A nanobody against a HEPN domain-containing protein from a Cyclobacteriaceae bacterium

The starting design was a 113-residue nanobody that sat against a helical face of this HEPN domain-containing protein, using all three CDR loops and part of its framework. The structures and binding effects described here were computed, and none was measured. Residues are numbered sequentially along each chain, without an antibody numbering scheme.

Target: MDNLALEKLINEANLLLIRAENELEKPQKEMVSFAACQTSKLSIFKFLKAYLAKNKVKITDSDSLMHLYDKCKKYNGSFIDIQIQKMGCVSDTHCDMEEYCMEPKYVAECVNRAKDIRRLLYQS

Starting design: QVQLQESGGGLVQAGGSLRLSCAASGNTVSNNVMGWYRQAPGKEREFVAAIDPGDITDYADSVKGRFTISRDNAKNTVYLQMNSLKPEDTAVYYCASGLGVYWGQGTQVTVSS

Folding the sequences together gives this model.
Amino acid sequence: MDNLALEKLINEANLLLIRAENELEKPQKEMVSFAACQTSKLSIFKFLKAYLAKNKVKITDSDSLMHLYDKCKKYNGSFIDIQIQKMGCVSDTHCDMEEYCMEPKYVAECVNRAKDIRRLLYQS
Amino acid sequence: QVQLQESGGGLVQAGGSLRLSCAASGNTVSNNVMGWYRQAPGKEREFVAAIDPGDITDYADSVKGRFTISRDNAKNTVYLQMNSLKPEDTAVYYCASGLGVYWGQGTQVTVSS
């Protein structure tokens, strides 16, 4: 991935994170919690991909979020503490994801984990 | 290739203010997340502030409330307004595009007590 493509990926990931965070700051009756959850998941995915690309670790177009996270953990042990696997937004079923993403406090956890990954990207 | 050039650093008394500027090539500032980082002697480079194309900002906890990032798209320039400066703010300050994909050369900020 060249530097221009990497910069675009980082910008997209950051925009998604900010959108998810802004959604969580809305009054509860105006909040679309599920949309913020999906947005934060996509931000996590793009930040993991950007981290690996910036550190020249090989990635493929077929890599899933969990494949990218596993690669990040192998490259930098600090990712072990983020524990993305505990979040329902990476669930393998629609029912689990819907249940998790309807609770604003759980969506906030996904936003916070995206911020943790972004901070590791800043430091790399 | 993106080119970034910082200016506005210098020596300032504690409690004082400085404004850093980062001139960028092309349309870099309007199209990208732009950031400021700093590196003190013997320490790792650390994040200071960022601004995205939609003017959404983020700050390190250590500078929140004292520093303000802004941009001028017409001049393709990003600014860092630094108020209530402390000796621990002493560092080389770097402008970055894409949260560190491209870097400037750095400008020295020294805060004396």

In CDR1, Asn32 and Val33 lay against the target's Glu7, Asn11 and Asn14. CDR2 packed on the target's Ile18 and formed a salt bridge from Asp58 to its Arg118. CDR3 covered the target's Asn3, Leu6, Glu7 and Ile10 and reached its Tyr122, which also met framework residues Tyr37 and Phe47. Each mutant was made from the running best, initially this design, and compared with it. Replacements always refer to the binder.

The first mutant was V33M/I56V/S97K. Val33 had packed on the target's Asn11 and Asn14, with a backbone hydrogen bond to Asn11; Ile56 had rested on its Ile18, and Ser97 had hydrogen-bonded to its Glu7. The combination was predicted to be neutral and was not kept. Lys97 formed a salt bridge with Glu7 and Met33 reached Tyr122, but the backbone bonds from position 33 to Asn11 and from the binder's Gly98 to Glu7 disappeared, and Val56 only grazed the target. Gains and losses may have cancelled.

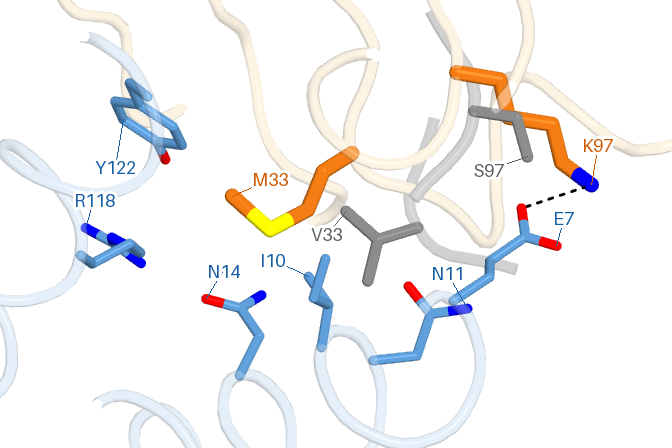
V33M and S97K near target Glu7, Asn11, Asn14 and Tyr122, with old side chains gray, new ones orange and target residues blue. These views use one predicted model apiece and draw its polar contacts as dashes; the description keeps to bonds found in a majority of the models.

D52H/I56V changed two CDR2 residues that had both packed on the target's Ile18. Predicted affinity increased, and this became the running best. Val56 retained the Ile18 contact, while His52 packed against and hydrogen-bonded to the target's Asn14 and Tyr122. The binder's Asp58 also gained a hydrogen bond to Tyr122, although Val33 left Asn14. Giving these polar target groups partners plausibly helped, but neither replacement was tested alone.

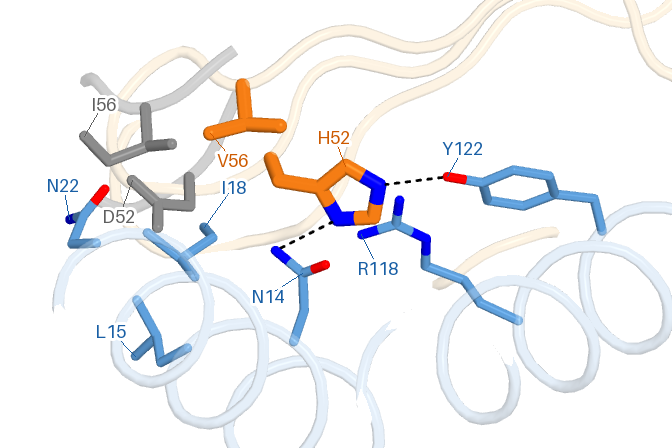
D52H and I56V beside target Asn14, Ile18 and Tyr122.

In V33S/H52E/L99Y, Val33 had made a backbone bond to the target's Asn11, and His52 had engaged its Asn14 and Tyr122. Leu99 in CDR3 had packed on target Ile10, Leu121 and Tyr122, with a backbone bond to Lys54. This mutant ranked far higher and became the running best. Tyr99 preserved the leucine's contacts and added packing on the target's Arg118, while Ser33, Glu52 and Tyr99 all hydrogen-bonded to Asn14. The binder's Asp58 lost its salt bridge to Arg118 and now paired with Arg119. Tyrosine probably suited a site where a greasy patch bordered an amide, though the credit belongs to the replacements jointly.

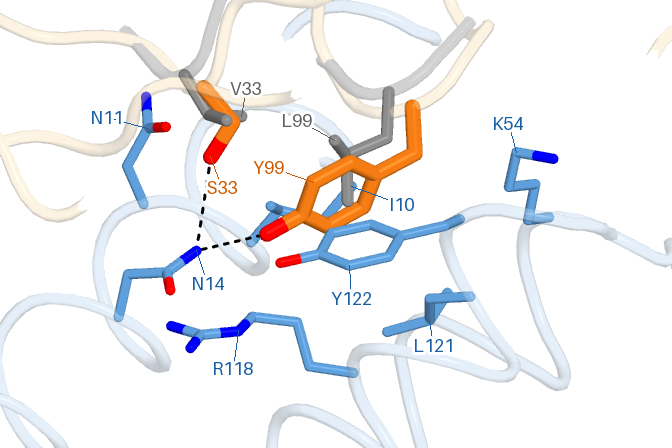
L99Y and V33S among target Ile10, Asn11, Asn14, Leu121 and Tyr122.

P53A/S97T/Y99S altered Pro53, which had packed on the target's Leu15, along with Ser97, the partner of its Glu7, and Tyr99 in the patch around its Ile10. The set was predicted to weaken binding greatly, and no reliable pose emerged. Serine could hardly fill the space of a tyrosine ring, which may explain part of the loss.

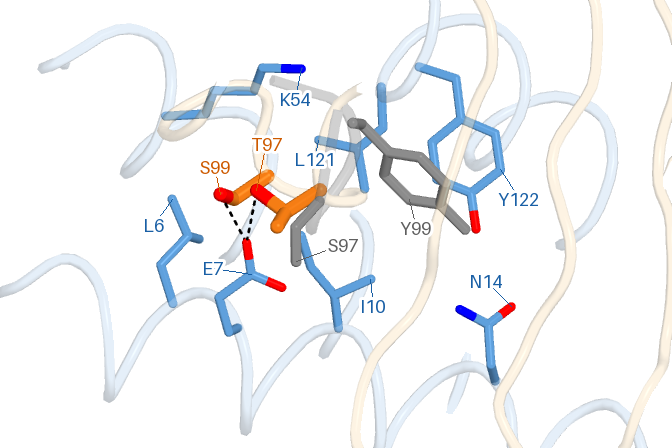
Y99S and S97T with target Glu7, Ile10, Asn14 and Tyr122.

S97A/Y99W replaced the serine bonded to the target's Glu7 and the tyrosine bonded to its Asn14. It ranked far lower. The pose shifted, Ala97 made no steady contact, and Trp99 packed on target Ile10, Asn14, Arg118 and Tyr122 without the tyrosine's hydrogen bonds. The binder's Ser33 lost its bond to Asn14, and Tyr37 and Ala50 lost contacts with Tyr122. Removing polar anchors at both sites may have let the binder slide.

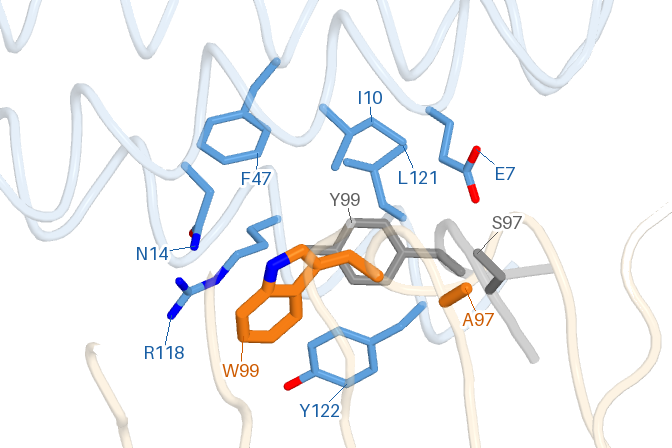
Y99W and S97A with target Glu7, Ile10, Asn14 and Arg118.

Y59I/Y99W paired the same replacement of Tyr99, on the target's Ile10 patch, with one at Tyr59, which had only brushed its Arg119. Predicted affinity was essentially unchanged, and the running best stood. Ile59 had no steady contact, and Trp99 packed as in the previous mutant. The same contacts were lost, but the binder's Ser33 and Glu44 gained hydrogen bonds to target Asn11 and Gln123, and Glu52 reached Ile18. Tryptophan could therefore be accommodated, which casts suspicion on S97A in the previous mutant without isolating it.

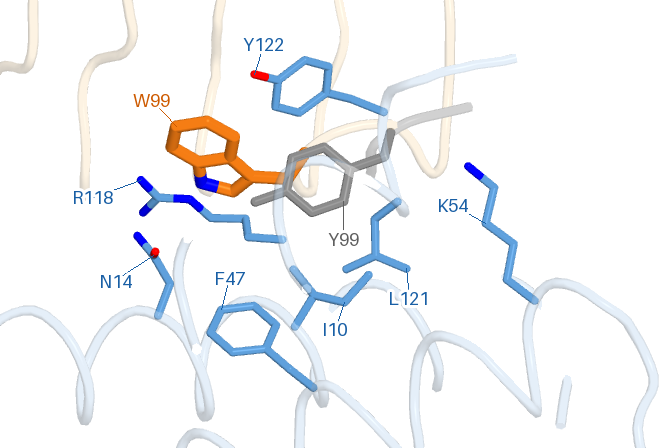
Y99W beside target Ile10, Asn14, Arg118 and Tyr122.

In D58N/Y99N, Asp58 had held the target's Arg119 by a salt bridge and its Tyr122 by a hydrogen bond and packing, while Tyr99 had covered the nearby hydrophobic patch. The pair was predicted to be strongly deleterious. The complex could not be placed with confidence, but losing a charge and a large ring together is a reasonable explanation.

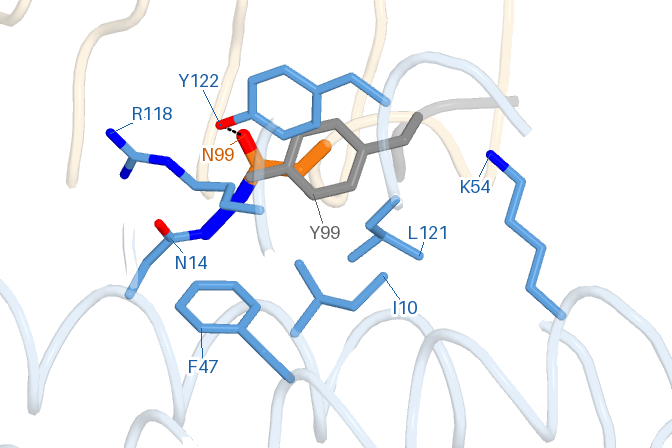
Y99N with target Ile10, Asn14, Leu121 and Tyr122.

N27P/S33L/P53R changed Asn27, hydrogen-bonded to the target's Glu7; Ser33, bonded to its Asn11 and Asn14; and Pro53, resting on its Leu15. Predicted affinity decreased. Pro27 had no lasting contact, Leu33 packed on target Tyr122, and Arg53 only skimmed Ile18. The binder's Asn31 and Asn32 lost their bonds to Asn11, and Glu52 traded Asn14 for a salt bridge with Arg118. The new contacts apparently did not make up for the disrupted network around the target's asparagines.

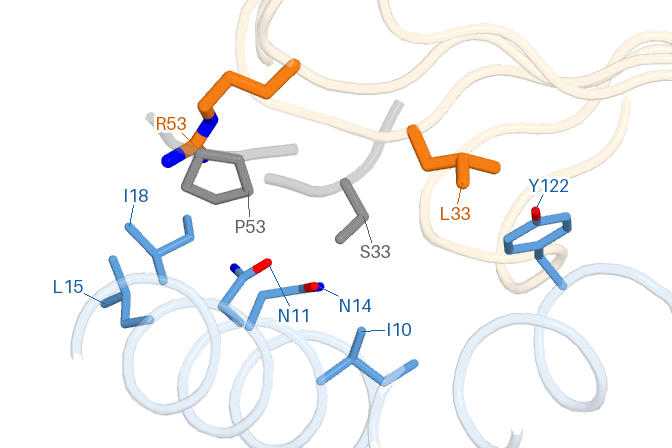
S33L and P53R near target Asn11, Asn14, Leu15 and Ile18.

P53E/D58E/S97A involved the binder's contacts with target Leu15, with Arg119 and Tyr122, and with Glu7, respectively. It was expected to hurt binding severely and gave no dependable pose. Glu58 preserved the charge, but its extra length, a carboxylate beside Leu15 or the missing Ser97 hydroxyl could each have contributed.

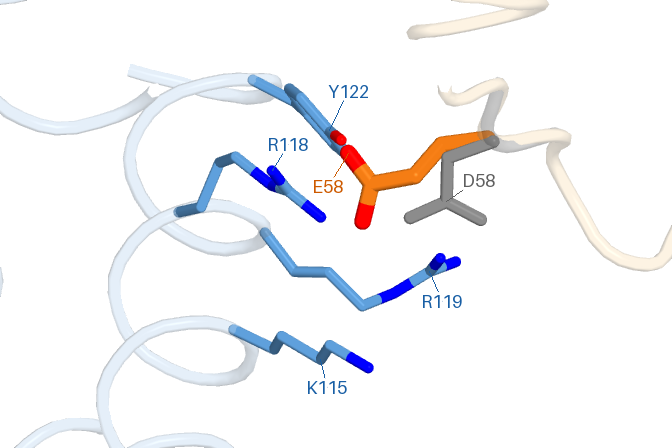
D58E, laid onto the earlier design's pose, near target Arg118, Arg119 and Tyr122.

Y59V/Y99W/G100T replaced Tyr99 on the target's hydrophobic patch and two residues at the margin, Tyr59 near its Arg119 and Gly100 near its Lys54. The mutant ranked far lower, with its placement unresolved. Since Trp99 had been tolerated beside Ile59, a branched residue in place of Gly100 may have strained CDR3, although Val59 could not be excluded.

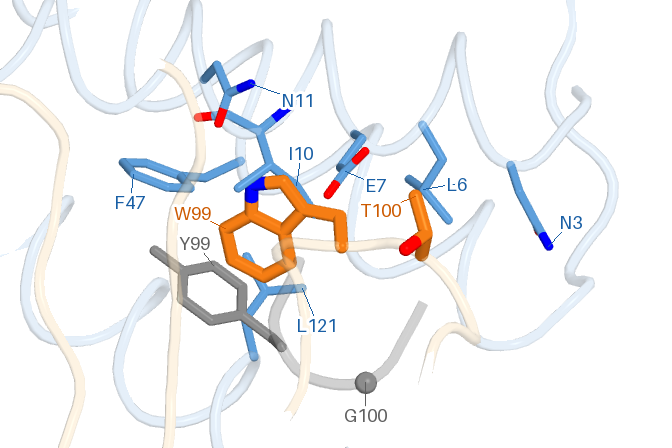
Y99W and G100T, laid onto the earlier design's pose, with target Leu6, Glu7, Ile10 and Leu121.

In S33I/G100A/Y102W, Ser33 had bonded to the target's Asn11 and Asn14, Gly100 had lain at the edge of its Lys54, and Tyr102 had packed on its Asn3 and Glu7. These changes were predicted to weaken binding. In a shifted pose, Ile33 packed on target Tyr122, Trp102 met Asn3 and Leu4, and Ala100 made only glancing contacts. The binder's Asn31 and Asn32 again let go of Asn11. The resemblance to the Leu33 mutant suggests that bulk at position 33 pulled CDR1 off that residue.

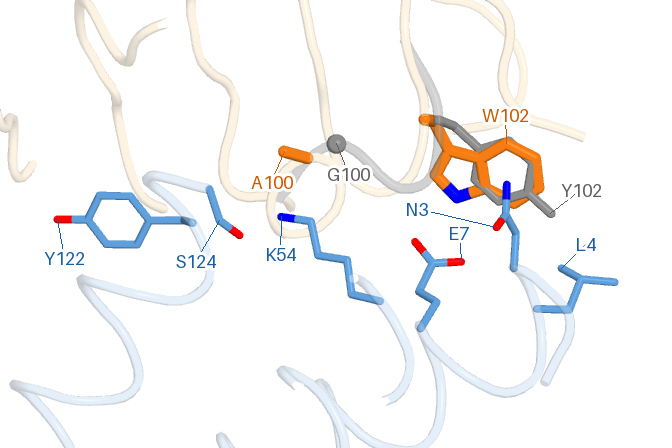
Y102W and G100A with target Asn3, Leu4, Glu7 and Lys54.

G54L/Y99F/V101I changed Gly54, scarcely in reach of the target's Ile18; Tyr99, whose contacts included a hydrogen bond to its Asn14; and Val101, packed on its Asn3 and Leu6. It ranked lower. Leu54 stayed peripheral, Ile101 added contact with target Glu7, and Phe99 retained the ring's packing and reached the target's Phe47. However, neither Phe99 nor Ser33 bonded to Asn14, and Glu52 took over from Asp58 in bonding to Tyr122. The tyrosine hydroxyl may have mattered, though the neutral Trp99 mutant had managed without it.

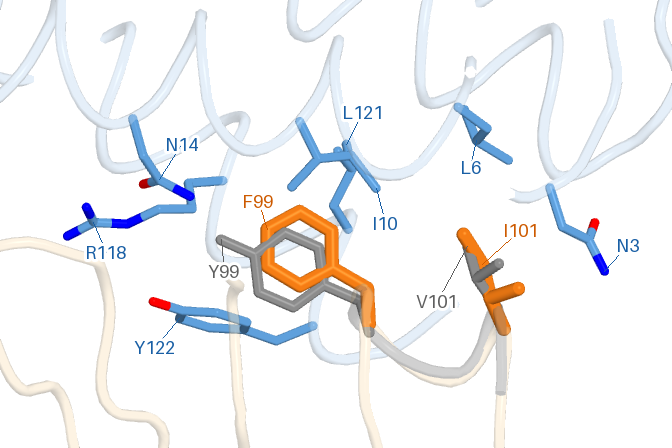
Y99F and V101I with target Leu6, Ile10, Asn14 and Tyr122.

P53S/Y99H/Y102K replaced three rings, which had packed on the target's Leu15, its Ile10 patch, and its Asn3 and Glu7, respectively. Predicted affinity fell sharply, and no convincing pose was found. The more polar replacements probably offered too little nonpolar surface.

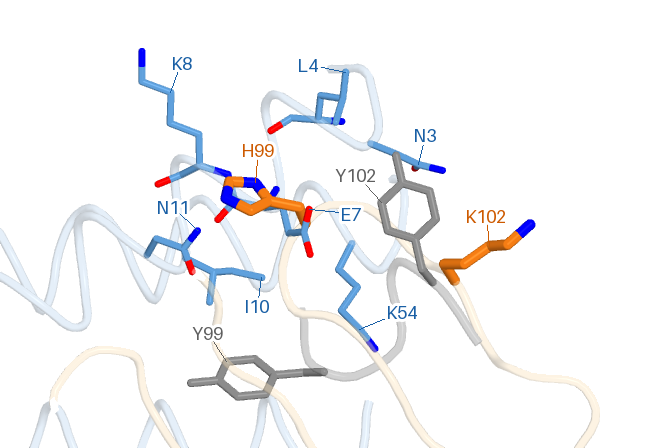
Y99H and Y102K, laid onto the earlier design's pose, near target Asn3, Glu7 and Ile10.

In N32S/E52F/V101I, Asn32 and Glu52 had hydrogen-bonded to the target's Asn11 and Asn14, respectively, and Val101 had rested on its Asn3 and Leu6. The predicted effect was strongly deleterious. Ser32 barely reached the target, Phe52 packed on its Arg118 and Tyr122, and Ile101 again added Glu7. The binder's Ser33 also lost its backbone bond to Asn11. Extra packing seemed a poor substitute for hydrogen bonds to these amides.

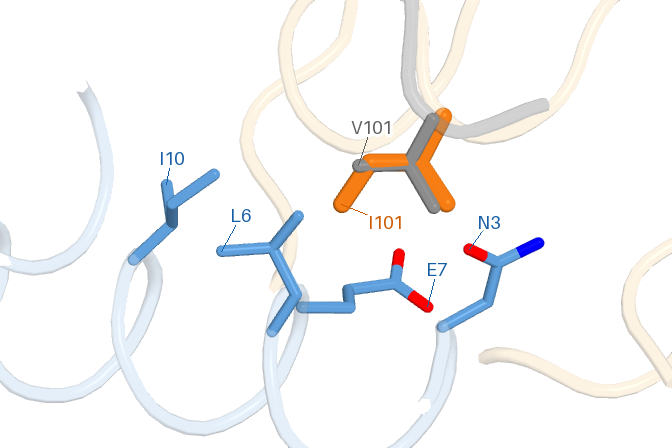
V101I beside target Asn3, Leu6, Glu7 and Ile10.

S33D/G54R/Y59R placed charges at Ser33, the partner of target Asn11 and Asn14, and at Gly54 and Tyr59, which had lightly touched its Ile18 and Arg119. It ranked far lower and had no trustworthy pose. Asp33 may have repelled the binder's own Glu52, and Arg59 the target's arginines, but no contacts were available to check either idea.

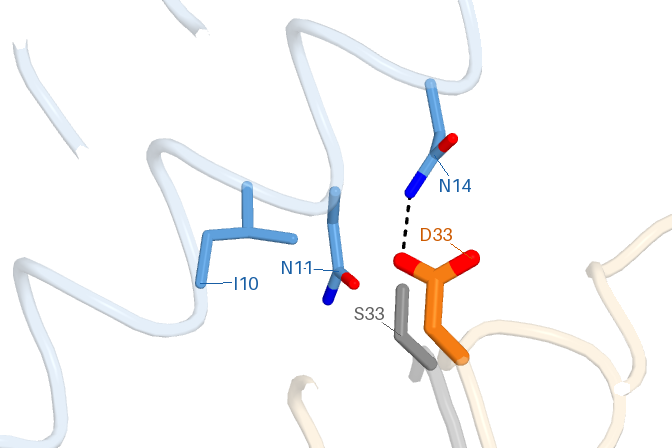
S33D with target Ile10, Asn11 and Asn14.

D58E/Y59D/Y99H altered Asp58, paired with the target's Arg119 and Tyr122; Tyr59, on the fringe of Arg119; and Tyr99, over its Ile10 and Leu121. The mutant was predicted to weaken binding greatly, and its pose was uncertain. Extra negative charge near the arginine was evidently not enough, perhaps because Glu58 fitted badly or His99 covered the patch poorly.

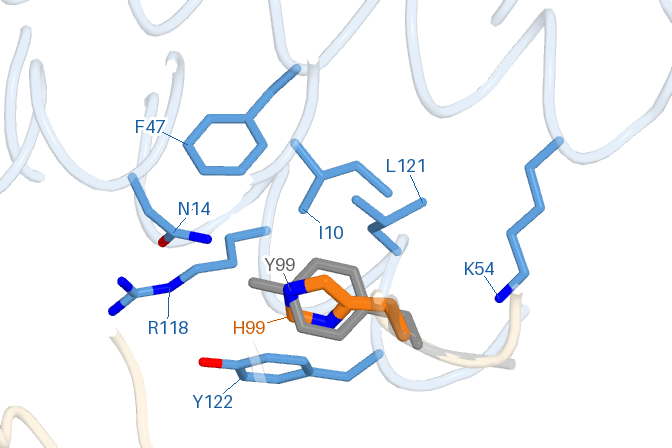
Y99H with target Ile10, Asn14, Leu121 and Tyr122.

E52Y/G54S/S97T changed Glu52 and Ser97, hydrogen-bonded to the target's Asn14 and Glu7, and Gly54 at the rim near its Ile18. It was expected to hurt substantially, and no clear pose resulted. A large ring at position 52, as in the Phe52 mutant, may have disturbed the Asn14 site, although Thr97 had also appeared in another mutant that ranked far lower.

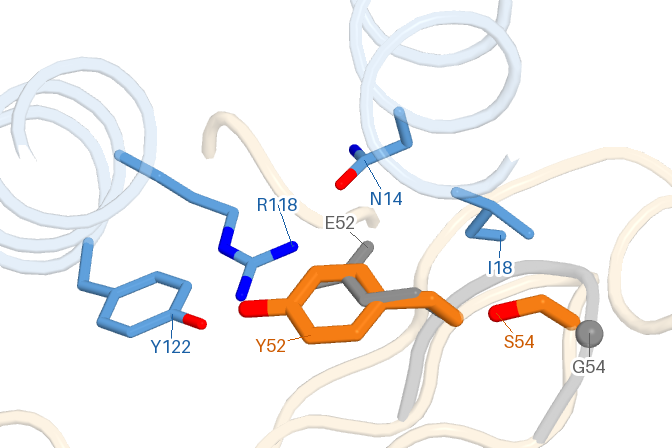
E52Y and G54S, laid onto the earlier design's pose, near target Asn14, Ile18 and Tyr122.

The best design overall came from D52H/I56V followed by V33S/H52E/L99Y, and so differed from the start by V33S/D52E/I56V/L99Y. It ranked far higher than the starting design, with a confidently predicted interface.

Final design: QVQLQESGGGLVQAGGSLRLSCAASGNTVSNNSMGWYRQAPGKEREFVAAIEPGDVTDYADSVKGRFTISRDNAKNTVYLQMNSLKPEDTAVYYCASGYGVYWGQGTQVTVSS

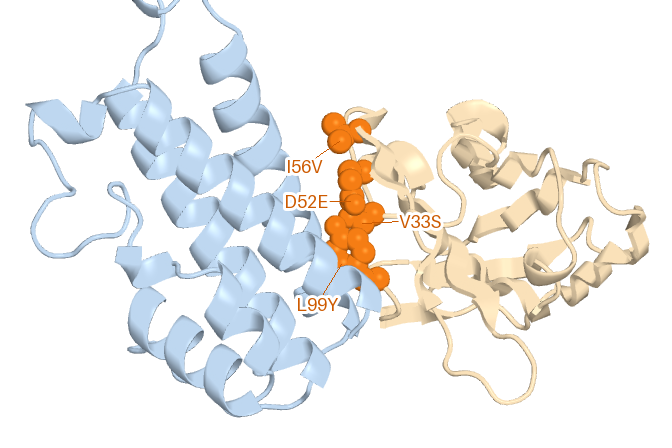
The whole final complex, with the target pale blue, the binder pale orange and side chains that differ from the start as orange spheres.

The predictions favored a binder that covered the target's Ile10, Leu121 and Tyr122 while supplying hydrogen bonds to its Glu7, Asn11 and Asn14. Binder position 99 linked these demands and was best served by tyrosine. Tryptophan was tolerated in one combination, whereas serine, asparagine and histidine appeared only in much poorer mutants. Small, polar Ser33 and the carboxylate of Glu52 completed the network at Asn14, while the binder's Asn31, Asn32 and Ser33 held Asn11, and Asn27 and Ser97 held Glu7. Asp58 suited the target's Arg119 and Tyr122, with the binder's Tyr37, Phe47 and Ala50 enclosing that tyrosine. Compact nonpolar Pro53 and Val56 covered target Leu15 and Ile18, and Val101 and Tyr102 packed near the start of the target chain.

The predictions argued against leucine, isoleucine or aspartate at binder position 33, phenylalanine or tyrosine at 52, alanine or threonine at 97, and replacing Pro53, Asp58 or Gly100. Because replacements always came in groups, these cautions are inferences about single positions. The broader pattern favored keeping the hydrogen bonds to the target's Asn11 and Asn14 over trading them for more packing.